# Reading the interface of a minibinder against an IrrE N-terminal-like protein

The binder covers a mostly helical surface of an IrrE N-terminal-like domain-containing protein from Actinomycetes. This surface includes a hydrophobic patch, a histidine-bearing loop beside it and a helix rich in arginine.

Target sequence: MYDPWADLAARPDIICRTCPLPVGEGMWFPDLQSIALDERLDRVGRRSALAHELVHVDHGDVQVAGCGPDGPRQARRQEARADQKAARRLIRVAALAAALATHPHDVAAAADDLDVTVHLLVVRIEHLHAAEQRDLRTHLDSHGDVAA

Starting minibinder, 93 residues: MIDIPEAKTPREGFELLLGRAVSDEAVDWNVEQSEEERKYDRLLREAYEELDAALAAALEIEGGEDADEAEDEVDDLFDAYFDLYYDRYERRR

Computed backbone of the complex, before any changes:
Amino acid sequence: MYDPWADLAARPDIICRTCPLPVGEGMWFPDLQSIALDERLDRVGRRSALAHELVHVDHGDVQVAGCGPDGPRQARRQEARADQKAARRLIRVAALAAALATHPHDVAAAADDLDVTVHLLVVRIEHLHAAEQRDLRTHLDSHGDVAA
Amino acid sequence: MIDIPEAKTPREGFELLLGRAVSDEAVDWNVEQSEEERKYDRLLREAYEELDAALAAALEIEGGEDADEAEDEVDDLFDAYFDLYYDRYERRR
């Protein structure tokens, strides 16, 4: 199981601090080799935000929003990739199947079982590839058939 | 506030949630009018299919060095697919 705190601990050059953030839930400062997480986040929010910021670290992302006419477009791309890869790391298909089987009507409860924010759960579902959808359907059918 | 009422089985609940989460349908790969657009859509489809095959293979592996290699390949193919997808839909705006 991916644990972003263990991933962070394996990176001794990266500083992570909790502090008030004016915008957003986390920030990556490549010049300082530092991650800031918003102090208002609860435990699950911090876990999810850290996973998101660690994707920026992996890709060497820099702040581009103010860098010319393409800056905002490239910033959206960086954020979309960070969300999608963080959601993939935090939510394996088998765990997703189990959470959905347990809470077929309650996405917030499923997110709690997965230890992620609802936002990242939705991102995971929105970006399921065909192979993952097939595997999920198989797991969910098995839960219905072998739940005895 | 995302509830899935009226699902009778876990699979049915998932199908309803998936439909709500991705309300827009998949891109029609054959709507292109130019040869350049057709070439781009072919590249995007190929990247999608390569990633899908790598995911299928990775889902069969339960750990160890082989699982790590499979996840590295998925990660690389995801980046290639993501870049093509983003360029296809963001550039046309």
């Amino acid at each position: 199981m991916y644990d972003p705190w263990a991933d962070l601990a394996a990176r001794p050059d990266i500083i992570c601090r909790t502090c008030p953030l004016p915008v957003g839930e986390g920030m990556w400062f490549p010049d300082l080799q530092s991650i800031a997480l918003d102090e208002r986040l609860d435990r699950v929010g911090r876990r999810s935000a850290l996973a998101h910021e660690l994707v920026h670290v992996d890709h060497g992302d820099v702040q581009v929003a103010g860098c010319g006419p393409d800056g905002p477009r490239q910033a959206r791309r960086q954020e979309a990739r960070a969300d999608q890869k963080a959601a993939r790391r935090l939510i394996r298909v088998a765990a997703l199947a189990a959470a959905l089987a347990t809470h077929p009507h309650d996405v917030a409860a499923a997110a709690d079982d997965l230890d992620v924010t609802v936002h990242l759960l939705v991102v995971r579902i929105e970006h399921l590839h065909a192979a993952e959808q097939r595997d999920l359907r198989t797991h969910l059918d098995s839960h219905g058939d072998v739940a005895a | 506030m995302i509830d899935i009422p009226e699902a009778k089985t876990p699979r049915e609940g998932f199908e309803l949630l998936l439909g709500r989460a991705v309300s827009d349908e998949a891109v029609d790969w054959n709507v292109e009018q130019s040869e350049e657009e057709r070439k781009y859509d072919r590249l995007l489809r190929e990247a999608y299919e390569e990633l899908d095959a790598a995911l299928a293979a990775a889902l069969e592996i339960e750990g160890g060095e082989d699982a790590d290699e499979a996840e590295d390949e998925v990660d690389d193919l995801f980046d290639a697919y993501f870049d093509l997808y983003y360029d296809r839909y963001e550039r046309r705006r």

All structures and effects here are computed by comparing predicted interfaces, not measured. Each candidate is built on and compared with the template, the best design so far.

## L18K and D79E

Are L18K and D79E predicted to help or hurt the interaction?

Result: Neither, really. Binder Lys18 rests against target Gln133 as leucine does. Binder Glu79 keeps the salt bridge to target Lys85 and, being longer than aspartate, also reaches Arg81 and His59. Two contacts disappear elsewhere, and the starting design remains the template.

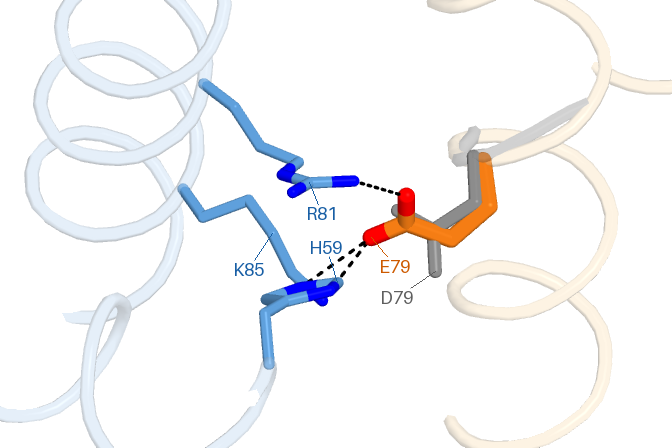
D79E with target His59, Arg81 and Lys85, showing the old side chain in gray, the new in orange and target residues in blue. In every panel, a dashed line is a polar contact in that particular model; a bond that most other predictions lack is treated as absent in the text.

## I4L and Y86F

What is the predicted binding consequence of I4L with Y86F?

Result: Enhanced binding, and both substitutions enter the template. Binder Leu4 loses isoleucine's contact with target Pro104 but keeps the backbone hydrogen bond to His105. Binder Phe86 gives up tyrosine's hydrogen bonds to the backbone of target Arg73 and Arg77, and lies against both residues and Arg76. Neighbouring Asp87 gains a salt bridge to target Arg73. The arginines' hydrocarbon stems may suit a plain ring, though neither substitution can be credited alone.

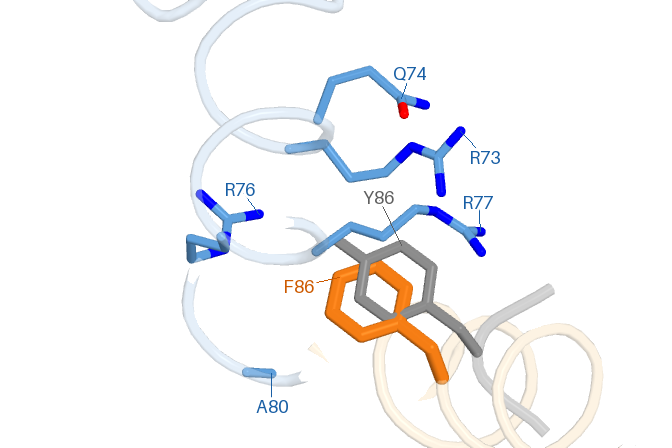
Y86F with target Arg73, Arg76, Arg77 and Ala80.

## D3N

Would the D3N variant lose grip on the target in the model?

Result: No, its predicted grip stays the same. Binder Asp3 only grazes target His105, and asparagine grazes His105 and Asp106. The charge seems to matter little with so faint a contact, and Asp3 stays.

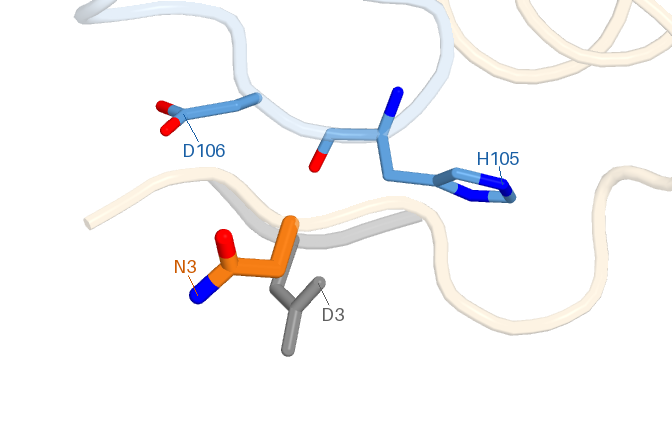
D3N with target His105 and Asp106.

## A21I

Statement: A21I is expected to impair recognition of the target. True?

Result: Not true; predicted recognition improves. In the binder's first helix, Ala21 touches only target Glu126, whereas isoleucine also meets Val122 and Ile125. The larger, branched side chain probably covers hydrophobic surface that a methyl group leaves open. Ile21 joins the template.

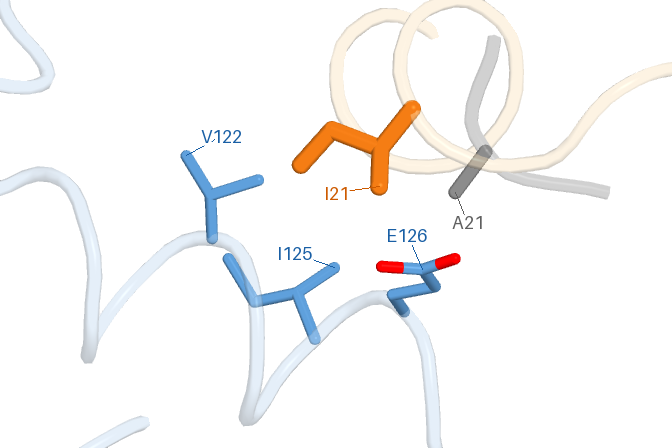
A21I with target Val122, Ile125 and Glu126.

## L4T

Where does L4T stand relative to the template in predicted binding?

Result: Level with it. Binder Thr4 keeps the main-chain hydrogen bond to target His105 and adds a bond to the backbone of Pro104, while binder Phe14 loses contact with target Leu100. The shared main-chain bond may count for more than the side chain in this loop. Leu4 is retained.

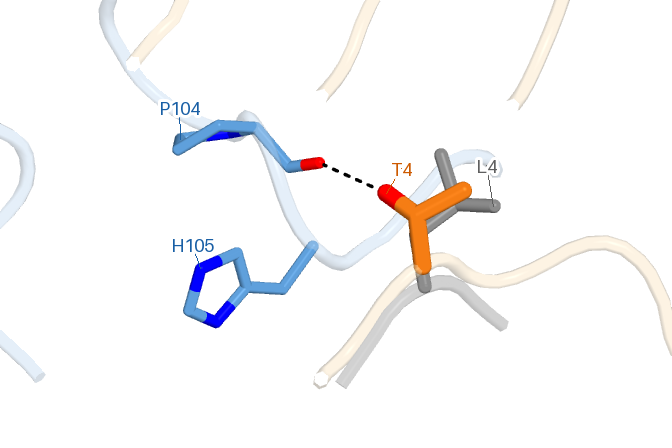
L4T with target Pro104 and His105.

## R11H and F86Q

Would R11H with F86Q help or hurt the modelled interaction?

Result: Hurt, so neither is kept. Binder His11 still touches target Arg137, but a hydrogen bond replaces arginine's salt bridge to Asp141. Binder Gln86 contacts only target Arg77, whereas the ring also covers Arg73, Arg76 and Ala80. Salt bridges from binder Asp87 to Arg73 and Glu90 to Arg76 also go, though Glu90 finds Arg77. The lost charge, the lost ring or both could be responsible.

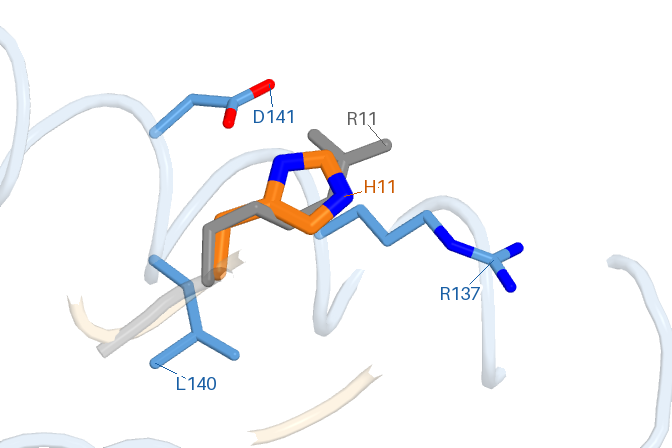
R11H with target Arg137, Leu140 and Asp141.

## D3N and E37D

How are D3N and E37D together expected to affect binding?

Result: Predicted binding is unaltered. Binder Asn3 again only brushes target His105 and Asp106. Position 37, in the binder's second helix, has no stable target contact with either acid. The template is unchanged.

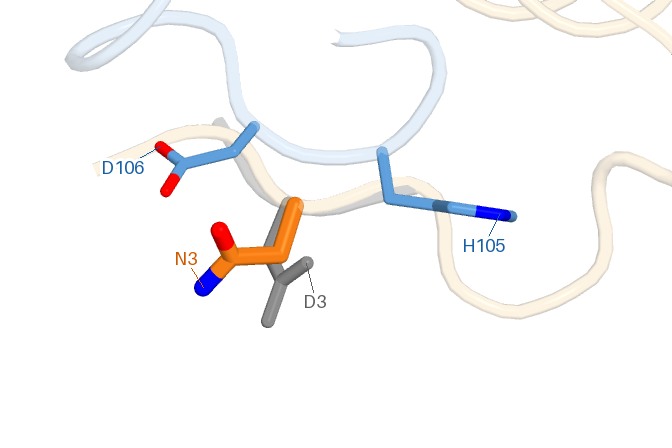
D3N with target His105 and Asp106.

## P10L and F82Y

Would a variant with P10L and F82Y be predicted to lose grip?

Result: Yes, its modelled grip loosens greatly, and both are dropped. Binder Pro10 sits against target Ala101 and Gly144, while leucine meets Leu100, Ala101 and Pro104. Nearby, binder Phe14 loses target Leu100 and Leu128, suggesting that the bulkier leucine displaces it. Binder Tyr82 gains hydrogen bonds to the backbone of target Arg77 and Arg81 but loses phenylalanine's packing against Ala80 and Gln84. The blame cannot be assigned to just one substitution.

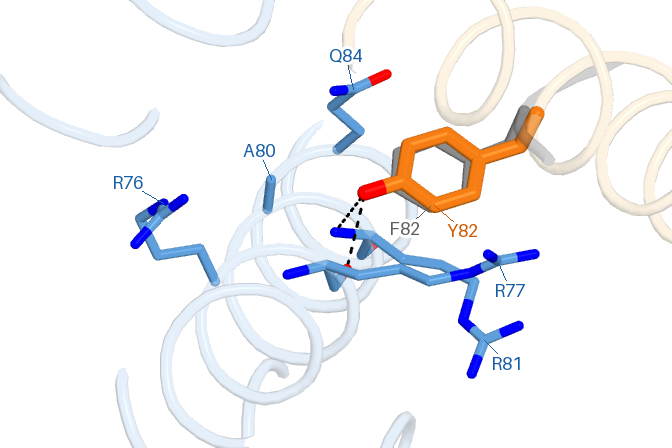
F82Y with target Arg76, Arg77, Ala80, Arg81 and Gln84.

## L4T and L18F

Is it true that L4T with L18F would impair predicted recognition?

Result: Not true; it holds steady in the model. Binder Thr4 again bonds to the backbone of target Pro104 and His105. Binder Phe18 presses against target Ile125 and Gln133, which leucine merely skims. Binder Phe14 and Phe86 lose target Leu100 and Ala80 respectively, perhaps offsetting those gains. Neither substitution is adopted.

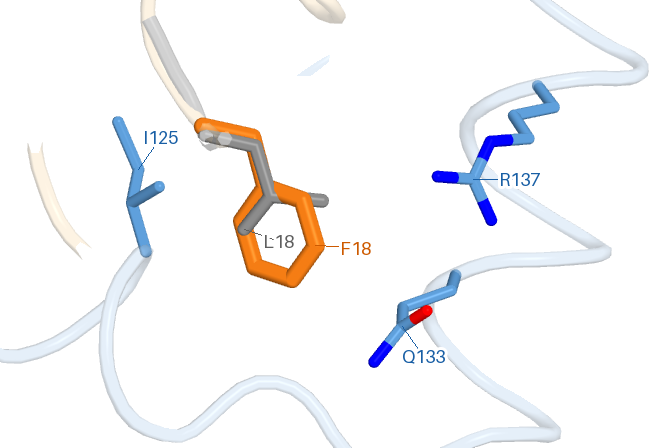
L18F with target Ile125, Gln133 and Arg137.

## R45A

How does R45A compare with the template in expected binding?

Result: The two are level. Neither arginine nor alanine at this site in the binder's second helix makes a lasting target contact, which probably explains the indifference. Arg45 stays.

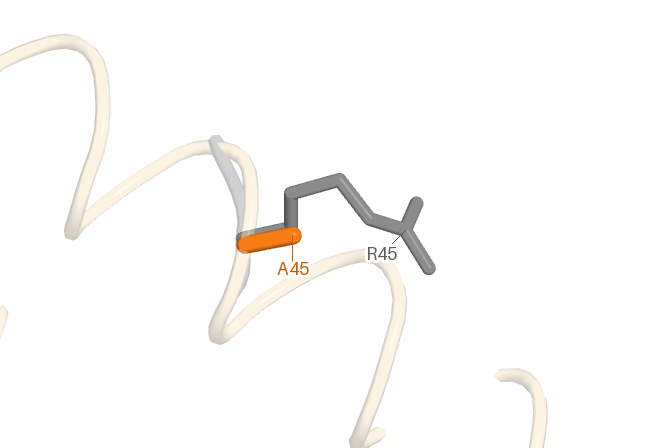
R45A, with no target residue close enough to draw.

## D3N on the template carrying Ile21

Is D3N predicted to help or hurt here?

Result: Neither. Binder Asn3 remains in glancing contact with target His105 and Asp106, much as Asp3 is with His105. Far away, target Arg73 trades contact with binder Phe86 for Glu90. The template keeps Asp3.

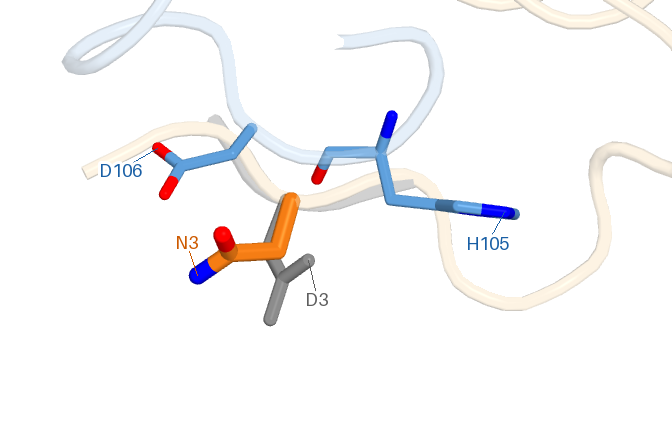
D3N with target His105 and Asp106.

## L43K and Y48D

What do L43K and Y48D mean for computed binding?

Result: It is unaltered, and neither is carried forward. Binder position 43 has no regular target contact before or after. Binder Tyr48 lies against target His129 and hydrogen-bonds to the backbone of Ala130; aspartate replaces both contacts with a hydrogen bond to His129. That bond may compensate for the ring.

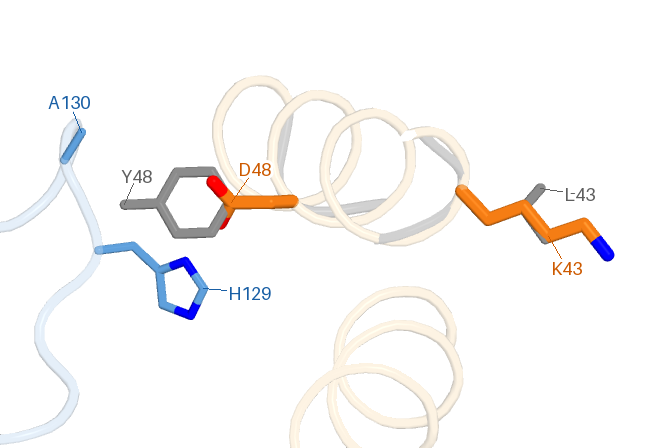
Y48D and L43K with target His129 and Ala130.

## R11E

Would R11E cost the binder its predicted grip?

Result: Yes, the modelled grip loosens sharply. Binder Arg11 forms a salt bridge with target Asp141 and lies along Arg137 despite their like charges. Glutamate might seem a natural partner for Arg137, yet it holds no stable target contact. Losing the bridge and bringing a negative charge toward Asp141 is the likely cause. Arg11 is retained.

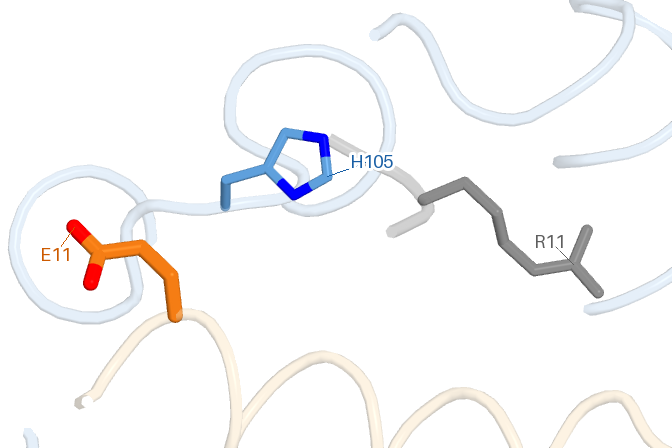
R11E with target His105, the old binder laid onto the new pose.

## F78M and F82M

Statement: F78M with F82M is expected to impair recognition. True?

Result: True, predicted recognition is impaired, and both rings stay. Binder Met78 preserves the contacts with target Lys85 and Arg88. Binder Met82 keeps target Arg81 and Gln84 but loses Arg77 and Ala80. Salt bridges also shift, with binder Asp83 losing Arg77 while Glu71 and Asp79 gain partners. Flexible methionine may cover this helix less well than a flat ring, though the two positions are not tested separately.

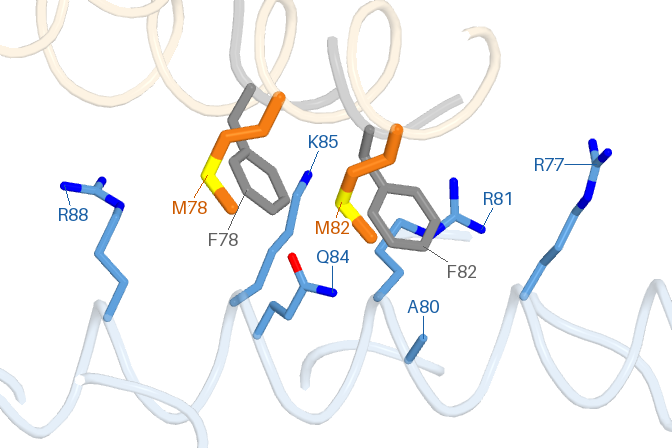
F82M and F78M with target Arg77, Ala80, Arg81, Gln84, Lys85 and Arg88.

## Q33E

Where does the model place Q33E against the template for binding?

Result: Level with it. This binder loop position makes no sustained target contact as glutamine or glutamate, so the added charge apparently finds no partner. Gln33 stays.

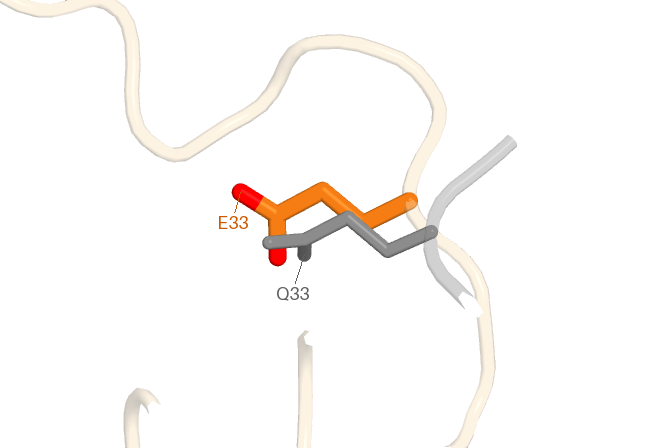
Q33E, with no target residue near enough to show.

## L18F

Would L18F alone help or hurt the predicted interaction?

Result: Neither, really. Binder Leu18 skims target Ile125, Gln133 and Arg137, while phenylalanine settles against Gln133. Binder Phe14 again loses target Leu100, so the extra bulk may just exchange one contact for another. Leu18 remains.

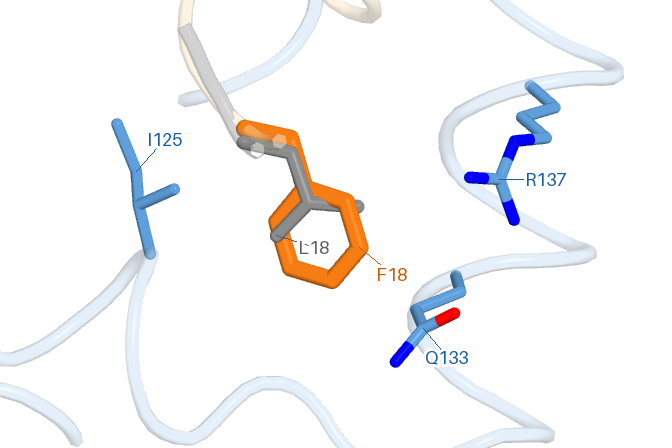
L18F with target Ile125, Gln133 and Arg137.

## What the target wants from a binder

The best design carries I4L, A21I and Y86F. It is predicted to bind far better than the start, with a confidently modelled interface.

Final sequence: MIDLPEAKTPREGFELLLGRIVSDEAVDWNVEQSEEERKYDRLLREAYEELDAALAAALEIEGGEDADEAEDEVDDLFDAYFDLYFDRYERRR

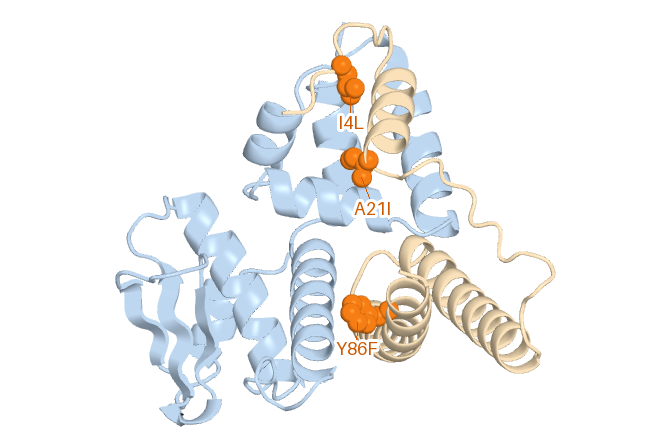
The final complex, with the target in pale blue, the binder in pale orange and side chains that differ from the start as orange spheres.

On the binder's first helix, the predictions favor hydrophobic side chains at Phe14, Leu17 and Ile21, covering the target patch that includes Leu100, Val107, Val122 and Ile125. They also favor a positive Arg11 facing target Asp141. Only Ile21 and Arg11 among these are supported by single substitutions.

On the third helix, they favor phenylalanine at binder positions 78, 82 and 86, lying against the target's arginine and lysine side chains, with surrounding acids supplying salt bridges. That evidence comes from paired substitutions. In the second helix, binder Leu51, Asp52, Leu55 and Leu59 contact the target from His129 to Asp135, but go untested.

Binder positions 3, 4, 18, 48 and 79 tolerate the replacements tried, as do the noncontacting positions 33, 37, 43 and 45. The predictions argue against glutamate at binder position 11 and, less specifically, against replacing Pro10 or the third helix's phenylalanines. New hydrogen bonds do not by themselves guarantee better predicted binding on this surface.